# Shaping a nanobody against a Bordetella ATPase

The target is a predicted ATPase from Bordetella, possibly just one domain of it. The site of interest is mostly helical, with a mixture of hydrophobic and charged side chains.

Target sequence: MSARDEFRKALILLDHGKLGCGEDTLKKAIDMAKQESDPVSLVQALVCLGDLFCETGRPAKARPLLAEALDEQQSCEAQYDDLLAEEFGRARQLCGEQGWAVR

Starting nanobody: QVQLQESGGGLVQAGGSLRLSCAASGSSFRIFYSGWYRQAPGKQRELVAAIKFGGSINYANSVKGRFTISRDNAANTVYLQMNSLKPEDTAVYYCNVKIALSDDEALSYWGQGTQVTVSS

Structure prediction before any mutation:
């Protein structure tokens, strides 16, 4: 099972309203992506989990996740900027809605 | 309590258009998922279009390019614009929304269904 597979599983769980299971699966996907050195799955899972925390009234838990995702943008090659444009944009949007400064 | 009011169905000739509406009323809440499903006689209910968690949109292959889902958050209303309708689109159309009531679960709410009939 890859980090990509775990992330896709989490999306299915969230789509079915299994928010707690989706959250746990996203945490697993983040750990796996770090072990595999997979920045695409890492950013996807970080932003998705941060979004979930914001949408369920837990923004304090979202903040470090969104910050980490945007830090990956600073570290990634330009090709990932295009591939993950939606994820980086969503992370900045969520931070902006909370009033958090980002760079 | 969330209540859903569907409208916009009816009889239309092939090639025509209809716009379905689903208005959610009740307490203040955040909708995590909005979708339109359909069920033709003798068939299983199938997804037509959804606005998923995080805002991404998914369409069934059979409706891509012809149907458009949208949501007006101020009105708590989900729409399905159906263009270039075919007799195969004939079905009862159901609105589905999911609303978080806890950190662990979001609950599904379904509309009563609205009939769409496309004649040749």
């Amino acid at each position: 099972m890859s980090a990509r597979d775990e992330f896709r599983k989490a999306l299915i769980l969230l789509d079915h309203g299994k928010l707690g299971c989706g959250e746990d699966t996203l945490k697993k996907a983040i750990d796996m992506a770090k072990q595999e050195s997979d920045p695409v799955s890492l950013v996807q899972a970080l932003v998705c989990l941060g979004d979930l925390f914001c949408e369920t009234g837990r923004p304090a838990k979202a903040r470090p996740l969104l910050a980490e995702a945007l830090d990956e943008q600073q570290s990634c090659e330009a090709q990932y900027d295009d591939l993950l444009a939606e994820e980086f944009g969503r992370a900045r949007q969520l931070c902006g809605e909370q009033g958090w400064a980002v760079r | 309590q969330v209540q859903l009011q569907e409208s916009g169905g009816g009889l239309v000739q092939a090639g025509g258009s209809l716009r379905l509406s689903c208005a959610a009323s009740g307490s203040s809440f955040r909708i995590f998922y909005s979708g339109w499903y359909r069920q033709a006689p003798g068939k299983q209910r199938e997804l037509v279009a959804a606005i998923k968690f995080g805002g991404s949109i998914n369409y069934a292959n059979s409706v891509k390019g012809r149907f458009t889902i949208s949501r007006d958050n101020a009105a708590n209303t989900v729409y399905l614009q159906m263009n270039s309708l075919k007799p195969e689109d004939t079905a009862v159309y159901y609105c589905n929304v999911k609303i978080a009531l806890s950190d662990d679960e979001a609950l599904s709410y379904w509309g009563q269904g609205t009939q769409v009939t496309v004649s040749s």

All structures and shifts in binding here come from calculation, not experiment. Residues are numbered sequentially along each chain, without an antibody numbering scheme. Every replacement is in the nanobody, and each mutant is compared with the parent, the best design so far.

## F53M and A106F

F53 lies in the binding loop CDR2 and A106 in CDR3. The starting nanobody cannot be placed reliably on the target, so their contacts are unknown. The calculation disfavors this mutant, and it is dropped. Its placement is also uncertain, leaving no structural explanation.

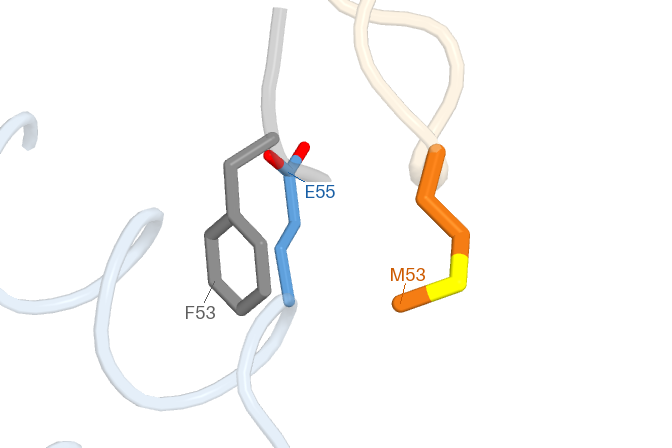
F53M near target E55, with the old binder laid onto the new pose, the old side chain gray, the new one orange and target residues blue. The close-ups each come from a single predicted structure, whose polar contacts are dashed; a bond that most other predictions lack is treated as absent in the text.

## K52R and S56R

Arginines replace two CDR2 residues whose contacts are likewise unknown. The mutant is more likely to bind, by the model, and becomes the parent. Both arginines form salt bridges with target D15, and binder R56 also rests against target L11. Pairing with the aspartate may anchor the loop, though neither replacement can be credited alone.

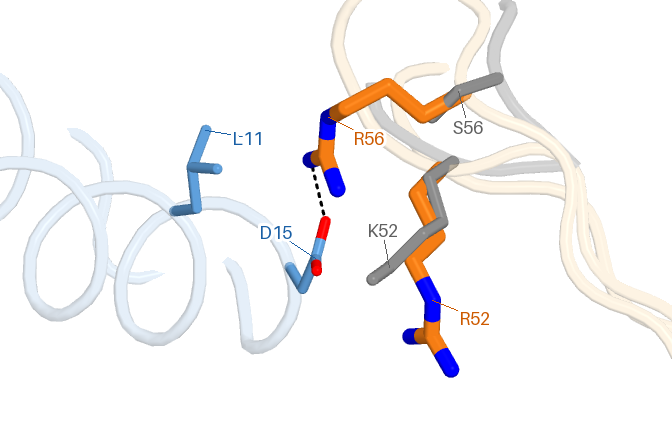
K52R and S56R with target L11 and D15.

## R30G and R52N

In the parent, R30 of CDR1 lies against target E55, while R52 pairs with target D15. Replacing both is predicted to be tolerated, without gain, so the parent stays. The glycine makes no lasting contact, and the asparagine still meets D15 but forms no salt bridge. The contacts do not explain why these losses cost so little.

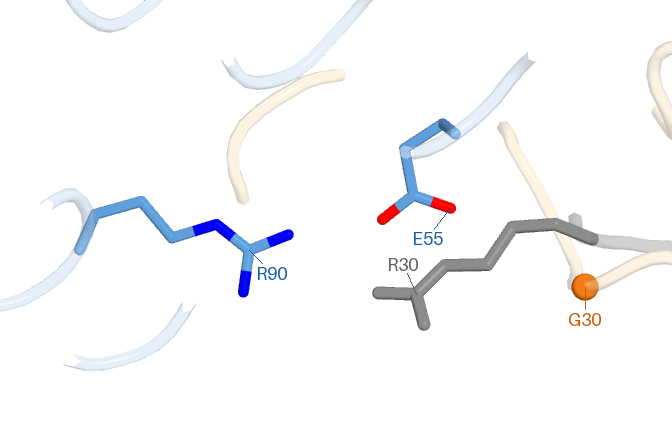
R30G with target E55 and R90.

## A100W

Tryptophan replaces a CDR3 alanine that only grazes target L19 and T56. This is predicted to be damaging, and alanine stays. The ring reaches target G17 and L19, but binder F32 loses target L52 and T56, and binder D103 loses its salt bridge to target R58. The added bulk probably displaces its neighbors.

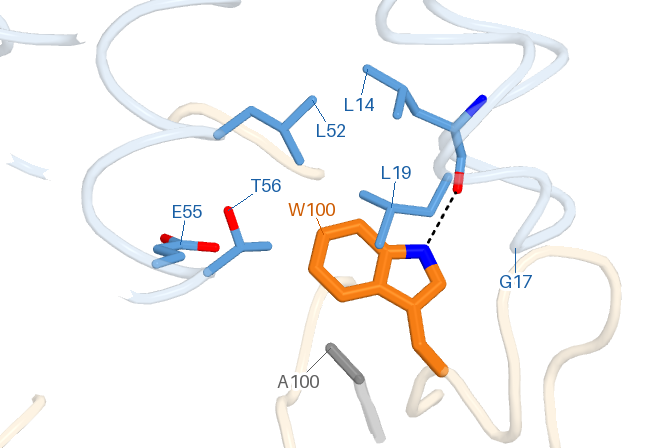
A100W among target L14, G17, L19, L52, E55 and T56.

## F53Y and D104N

Binder F53 nestles among target L14, C48, D51 and L52, while D104 in CDR3 hydrogen-bonds, backbone to backbone, with target L19 and G20. By the model, the mutant is less likely to bind, and it is set aside. It has no dependable placement. A hydroxyl may suit the largely hydrophobic patch poorly, but the lost charge could also matter.

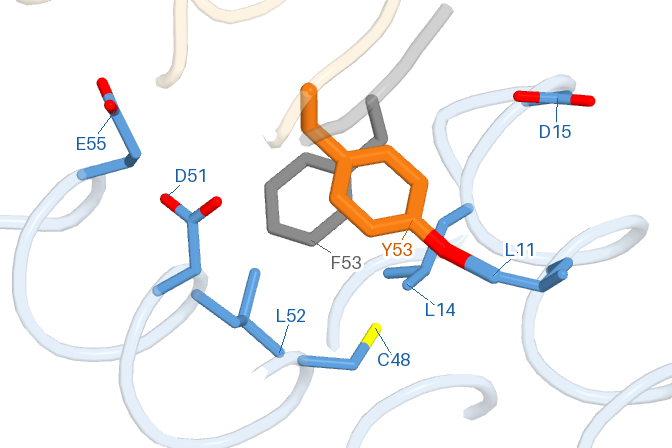
F53Y with target residues including L14, C48, D51 and L52.

## R52S and F53Y

The same tyrosine now comes with serine in place of R52, a partner of target D15. The calculation strongly disfavors this pair, and the parent stands. Again the nanobody cannot be placed with confidence. Losing the salt bridge may compound the cost of a more polar ring.

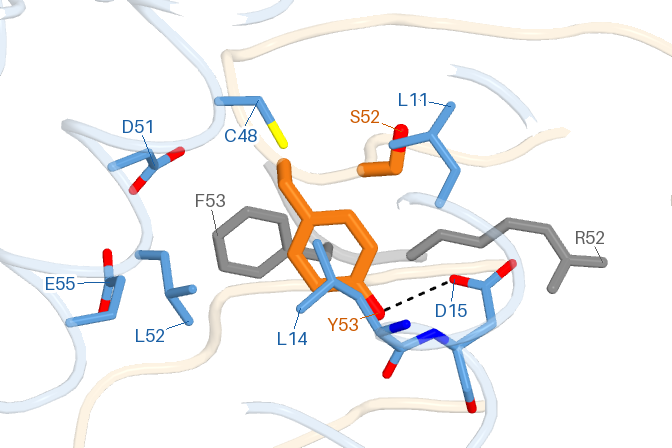
R52S and F53Y with target residues including L11, L14, D15 and L52.

## A100L

Leucine takes the place of the alanine that skims target L19 and T56. The replacement is predicted to be damaging and is not kept. No reliable pose emerges, so a poor fit for leucine's forked end is only a guess.

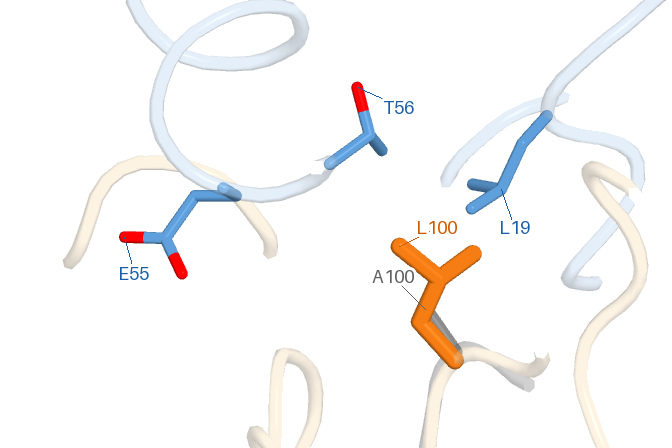
A100L with target L19, E55 and T56.

## R56Y and K98L

Binder R56 touches target L11 and pairs with D15; K98 in CDR3 lies against target D15 and H16. The calculation favors this mutant, and both replacements carry forward. The tyrosine meets target F7 and hydrogen-bonds to E87, the leucine keeps the lysine's contacts, and binder Y33 gains contact with D15. Reaching new target surface may help, although the two effects are not separated.

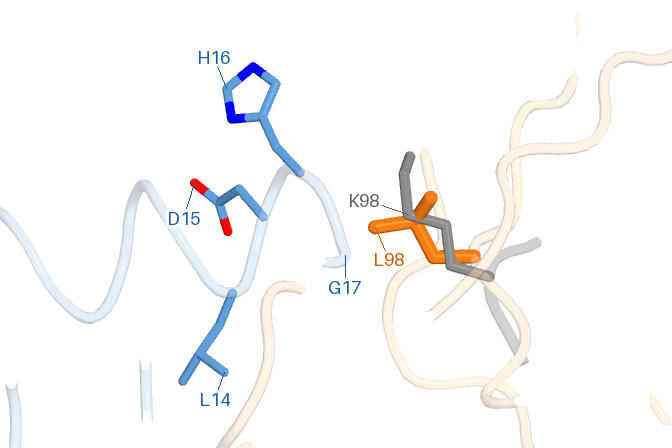
K98L with target L14, D15, H16 and G17.

## R30Y and D103N

Binder R30 leans on target E55 and hydrogen-bonds to its backbone, while binder D103 forms a salt bridge with target R58. This mutant is less likely to bind, by the model, and is discarded. Both new side chains still touch their partners, but the hydrogen bond and salt bridge vanish. Since R30 was removed earlier in a tolerated mutant, the aspartate's charge seems the likelier loss to matter.

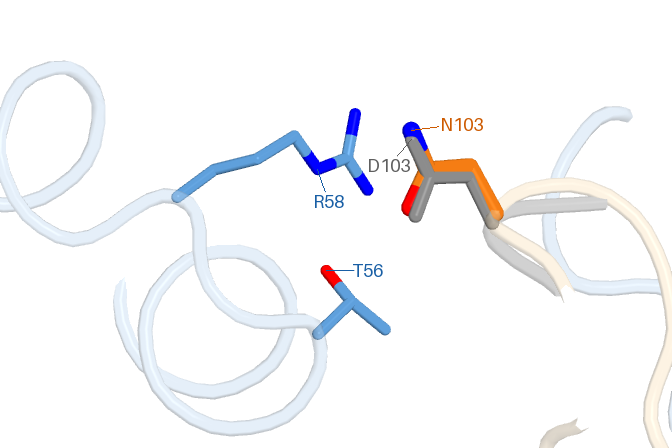
D103N with target T56 and R58.

## A100I and D104E

In this parent, A100 brushes target L19, and D104 bonds to the backbone of target L19 and G20. Together the replacements are predicted to be advantageous, giving a new parent. The isoleucine sits against target L19 and E55, and the glutamate preserves the backbone bonds. Binder F32 trades target E55 and T56 for L14. Isoleucine branches close to the backbone and may fit where leucine and tryptophan do not, though the glutamate may share the credit.

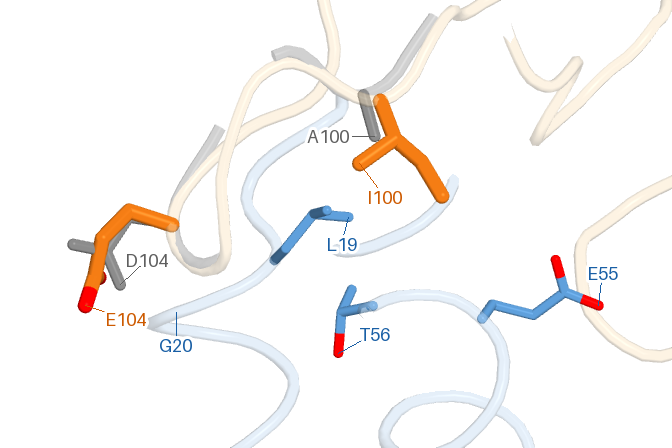
A100I and D104E with target L19, G20, E55 and T56.

## Y56R and E104Y

Binder Y56 hydrogen-bonds to target E87, and binder E104 to the backbone of target L19 and G20. The pair is disfavored by the calculation, so neither is kept. The new tyrosine retains the backbone bonds, while the arginine touches target L11 instead of E87. Binder R52 loses L11, and binder R30 gains a bond to the backbone of target E55. Giving up E87 is a plausible cost.

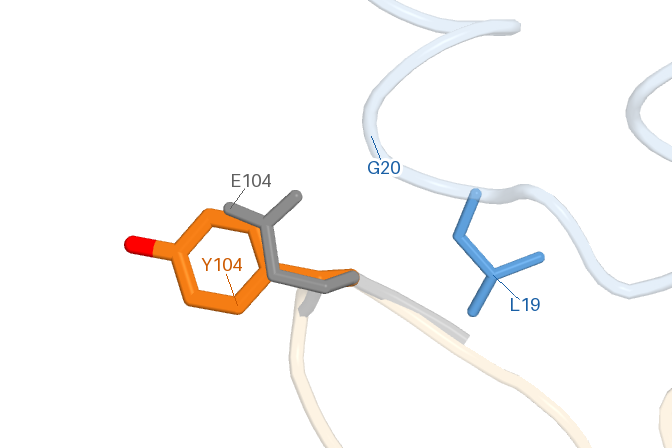
E104Y with target L19 and G20.

## G54M

G54 in CDR2 makes only glancing contact with target D51. With methionine there, the nanobody is more likely to bind, by the model, and this mutant becomes the parent. The side chain stretches across target V47, C48 and D51. As the only replacement, it earns the credit, probably by covering hydrophobic surface that glycine leaves open.

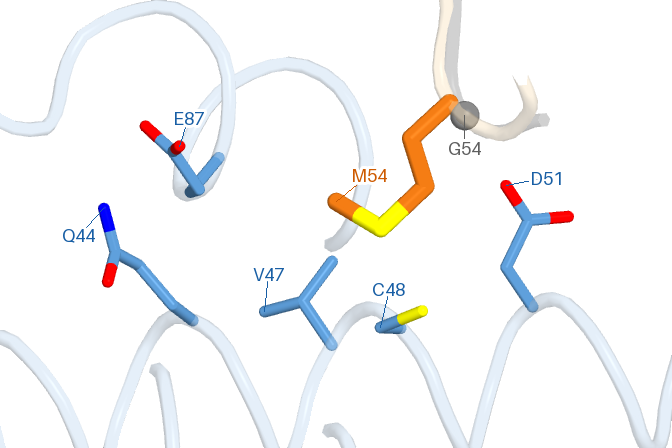
G54M with target Q44, V47, C48, D51 and E87.

## Y56R and D103P

Binder Y56 now contacts target F7, L11 and E87, and binder D103 pairs with target R58. Replacing them is predicted to be damaging, and the parent remains. The arginine touches L11 and bridges to target D15, but the proline only skirts R58 and its surroundings. Binder Y33 and L98 lose D15, and binder M54 loses target V47. The new salt bridge apparently cannot repay these losses.

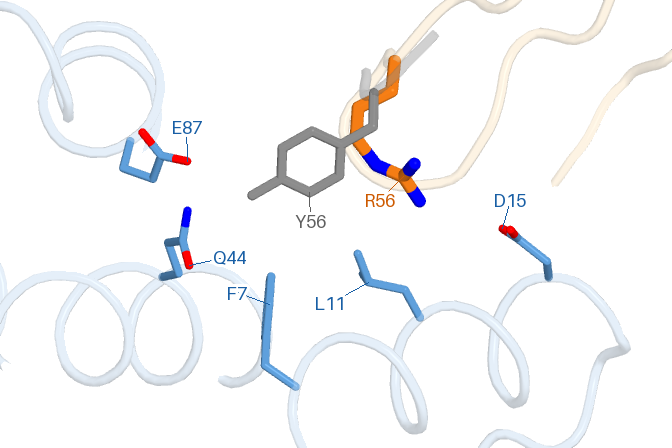
Y56R with target F7, L11, D15, Q44 and E87.

## L98I

Binder L98, which rests on target D15, is exchanged for its isomer. The mutant is far less likely to bind, by the model, so leucine stays. Isoleucine contacts target H16 and G17 instead. Binder I100 loses target L19, binder E104 loses its backbone bond to that residue, and the salt bridge to target R58 breaks. Moving a single branch seems to shift much of CDR3.

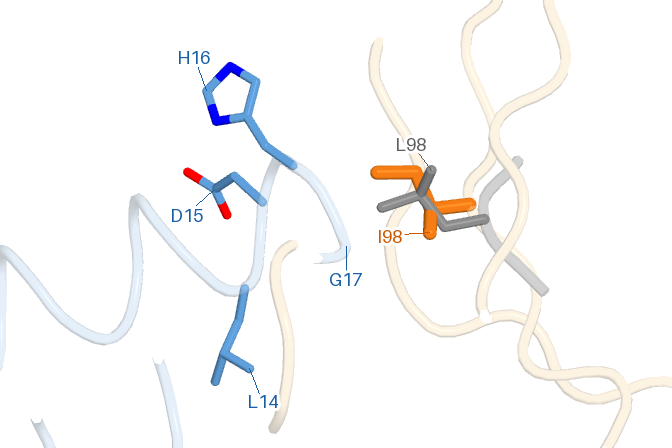
L98I with target L14, D15, H16 and G17.

## Y56G and L98M

This mutant replaces the tyrosine that meets target F7, L11 and E87, and the leucine beside target D15. The calculation disfavors it, leaving the parent unchanged. Glycine holds no stable contact, methionine moves to target H16 and G17, and binder Y33 and R52 lose their close packing with D15. Either the missing ring or a looser fit around D15 could be responsible.

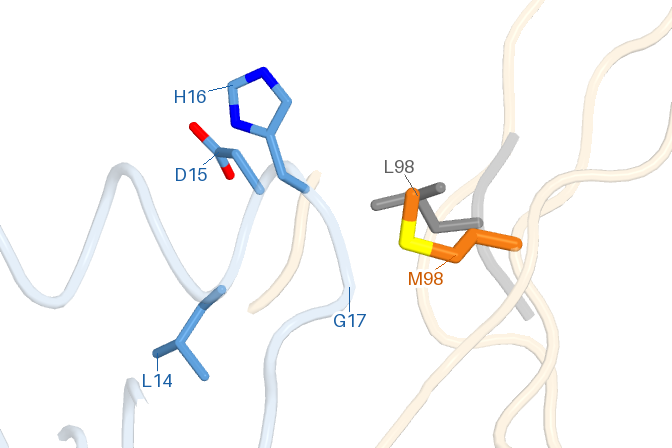
L98M with target L14, D15, H16 and G17.

## Y33H and E104N

Y33 in CDR1 lies against target D15, while binder E104 holds the backbone of target L19 and G20. These replacements are predicted to be damaging and are not adopted. Histidine scarcely reaches D15, whereas asparagine keeps the backbone bonds and settles against G20. The smaller ring may be the cause, but so may the lost negative charge.

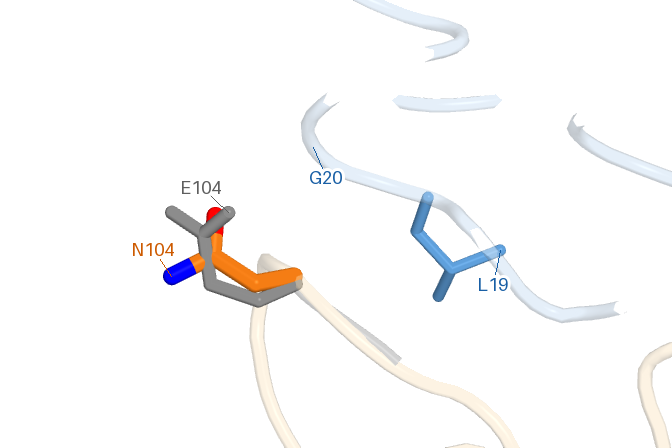
E104N with target L19 and G20.

## What this target wants from a binder

The best design carries K52R, G54M, S56Y, K98L, A100I and D104E. By the model, it is far more likely to bind than the start, although its interface is predicted with only moderate confidence.

Final nanobody: QVQLQESGGGLVQAGGSLRLSCAASGSSFRIFYSGWYRQAPGKQRELVAAIRFMGYINYANSVKGRFTISRDNAANTVYLQMNSLKPEDTAVYYCNVLIILSDEEALSYWGQGTQVTVSS

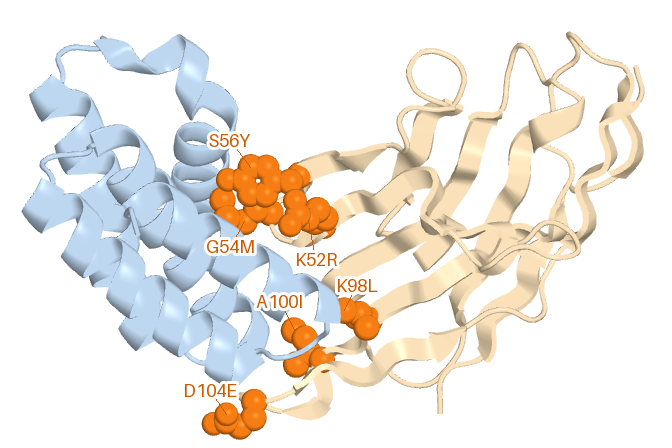
The final complex, with the target pale blue, the binder pale orange and side chains that differ from the start as orange spheres.

The predictions favor a CDR2 that covers the target's helices with large, mostly hydrophobic side chains: phenylalanine at 53 against target L14, C48 and L52, methionine at 54 over V47 and C48, and tyrosine at 56 reaching F7, L11 and E87. They also favor surrounding target D15 with binder Y33, R52 and L98, although the R52 salt bridge appears dispensable in an early parent that has R56.

In CDR3, the favored combination is isoleucine at 100 against target L19, aspartate at 103 opposite target R58, and glutamate at 104, whose backbone bonds survive several side-chain changes. Binder F32 and A106 add further cover for L19.

The calculations argue against isoleucine at 98 and against leucine or tryptophan at 100. With less certainty, because those mutants carry paired replacements, they also discourage tyrosine at 53, removing the ring at 56 and neutralizing 103. Shape appears to matter as much as hydrophobicity, since leucine and isoleucine are not interchangeable at this interface.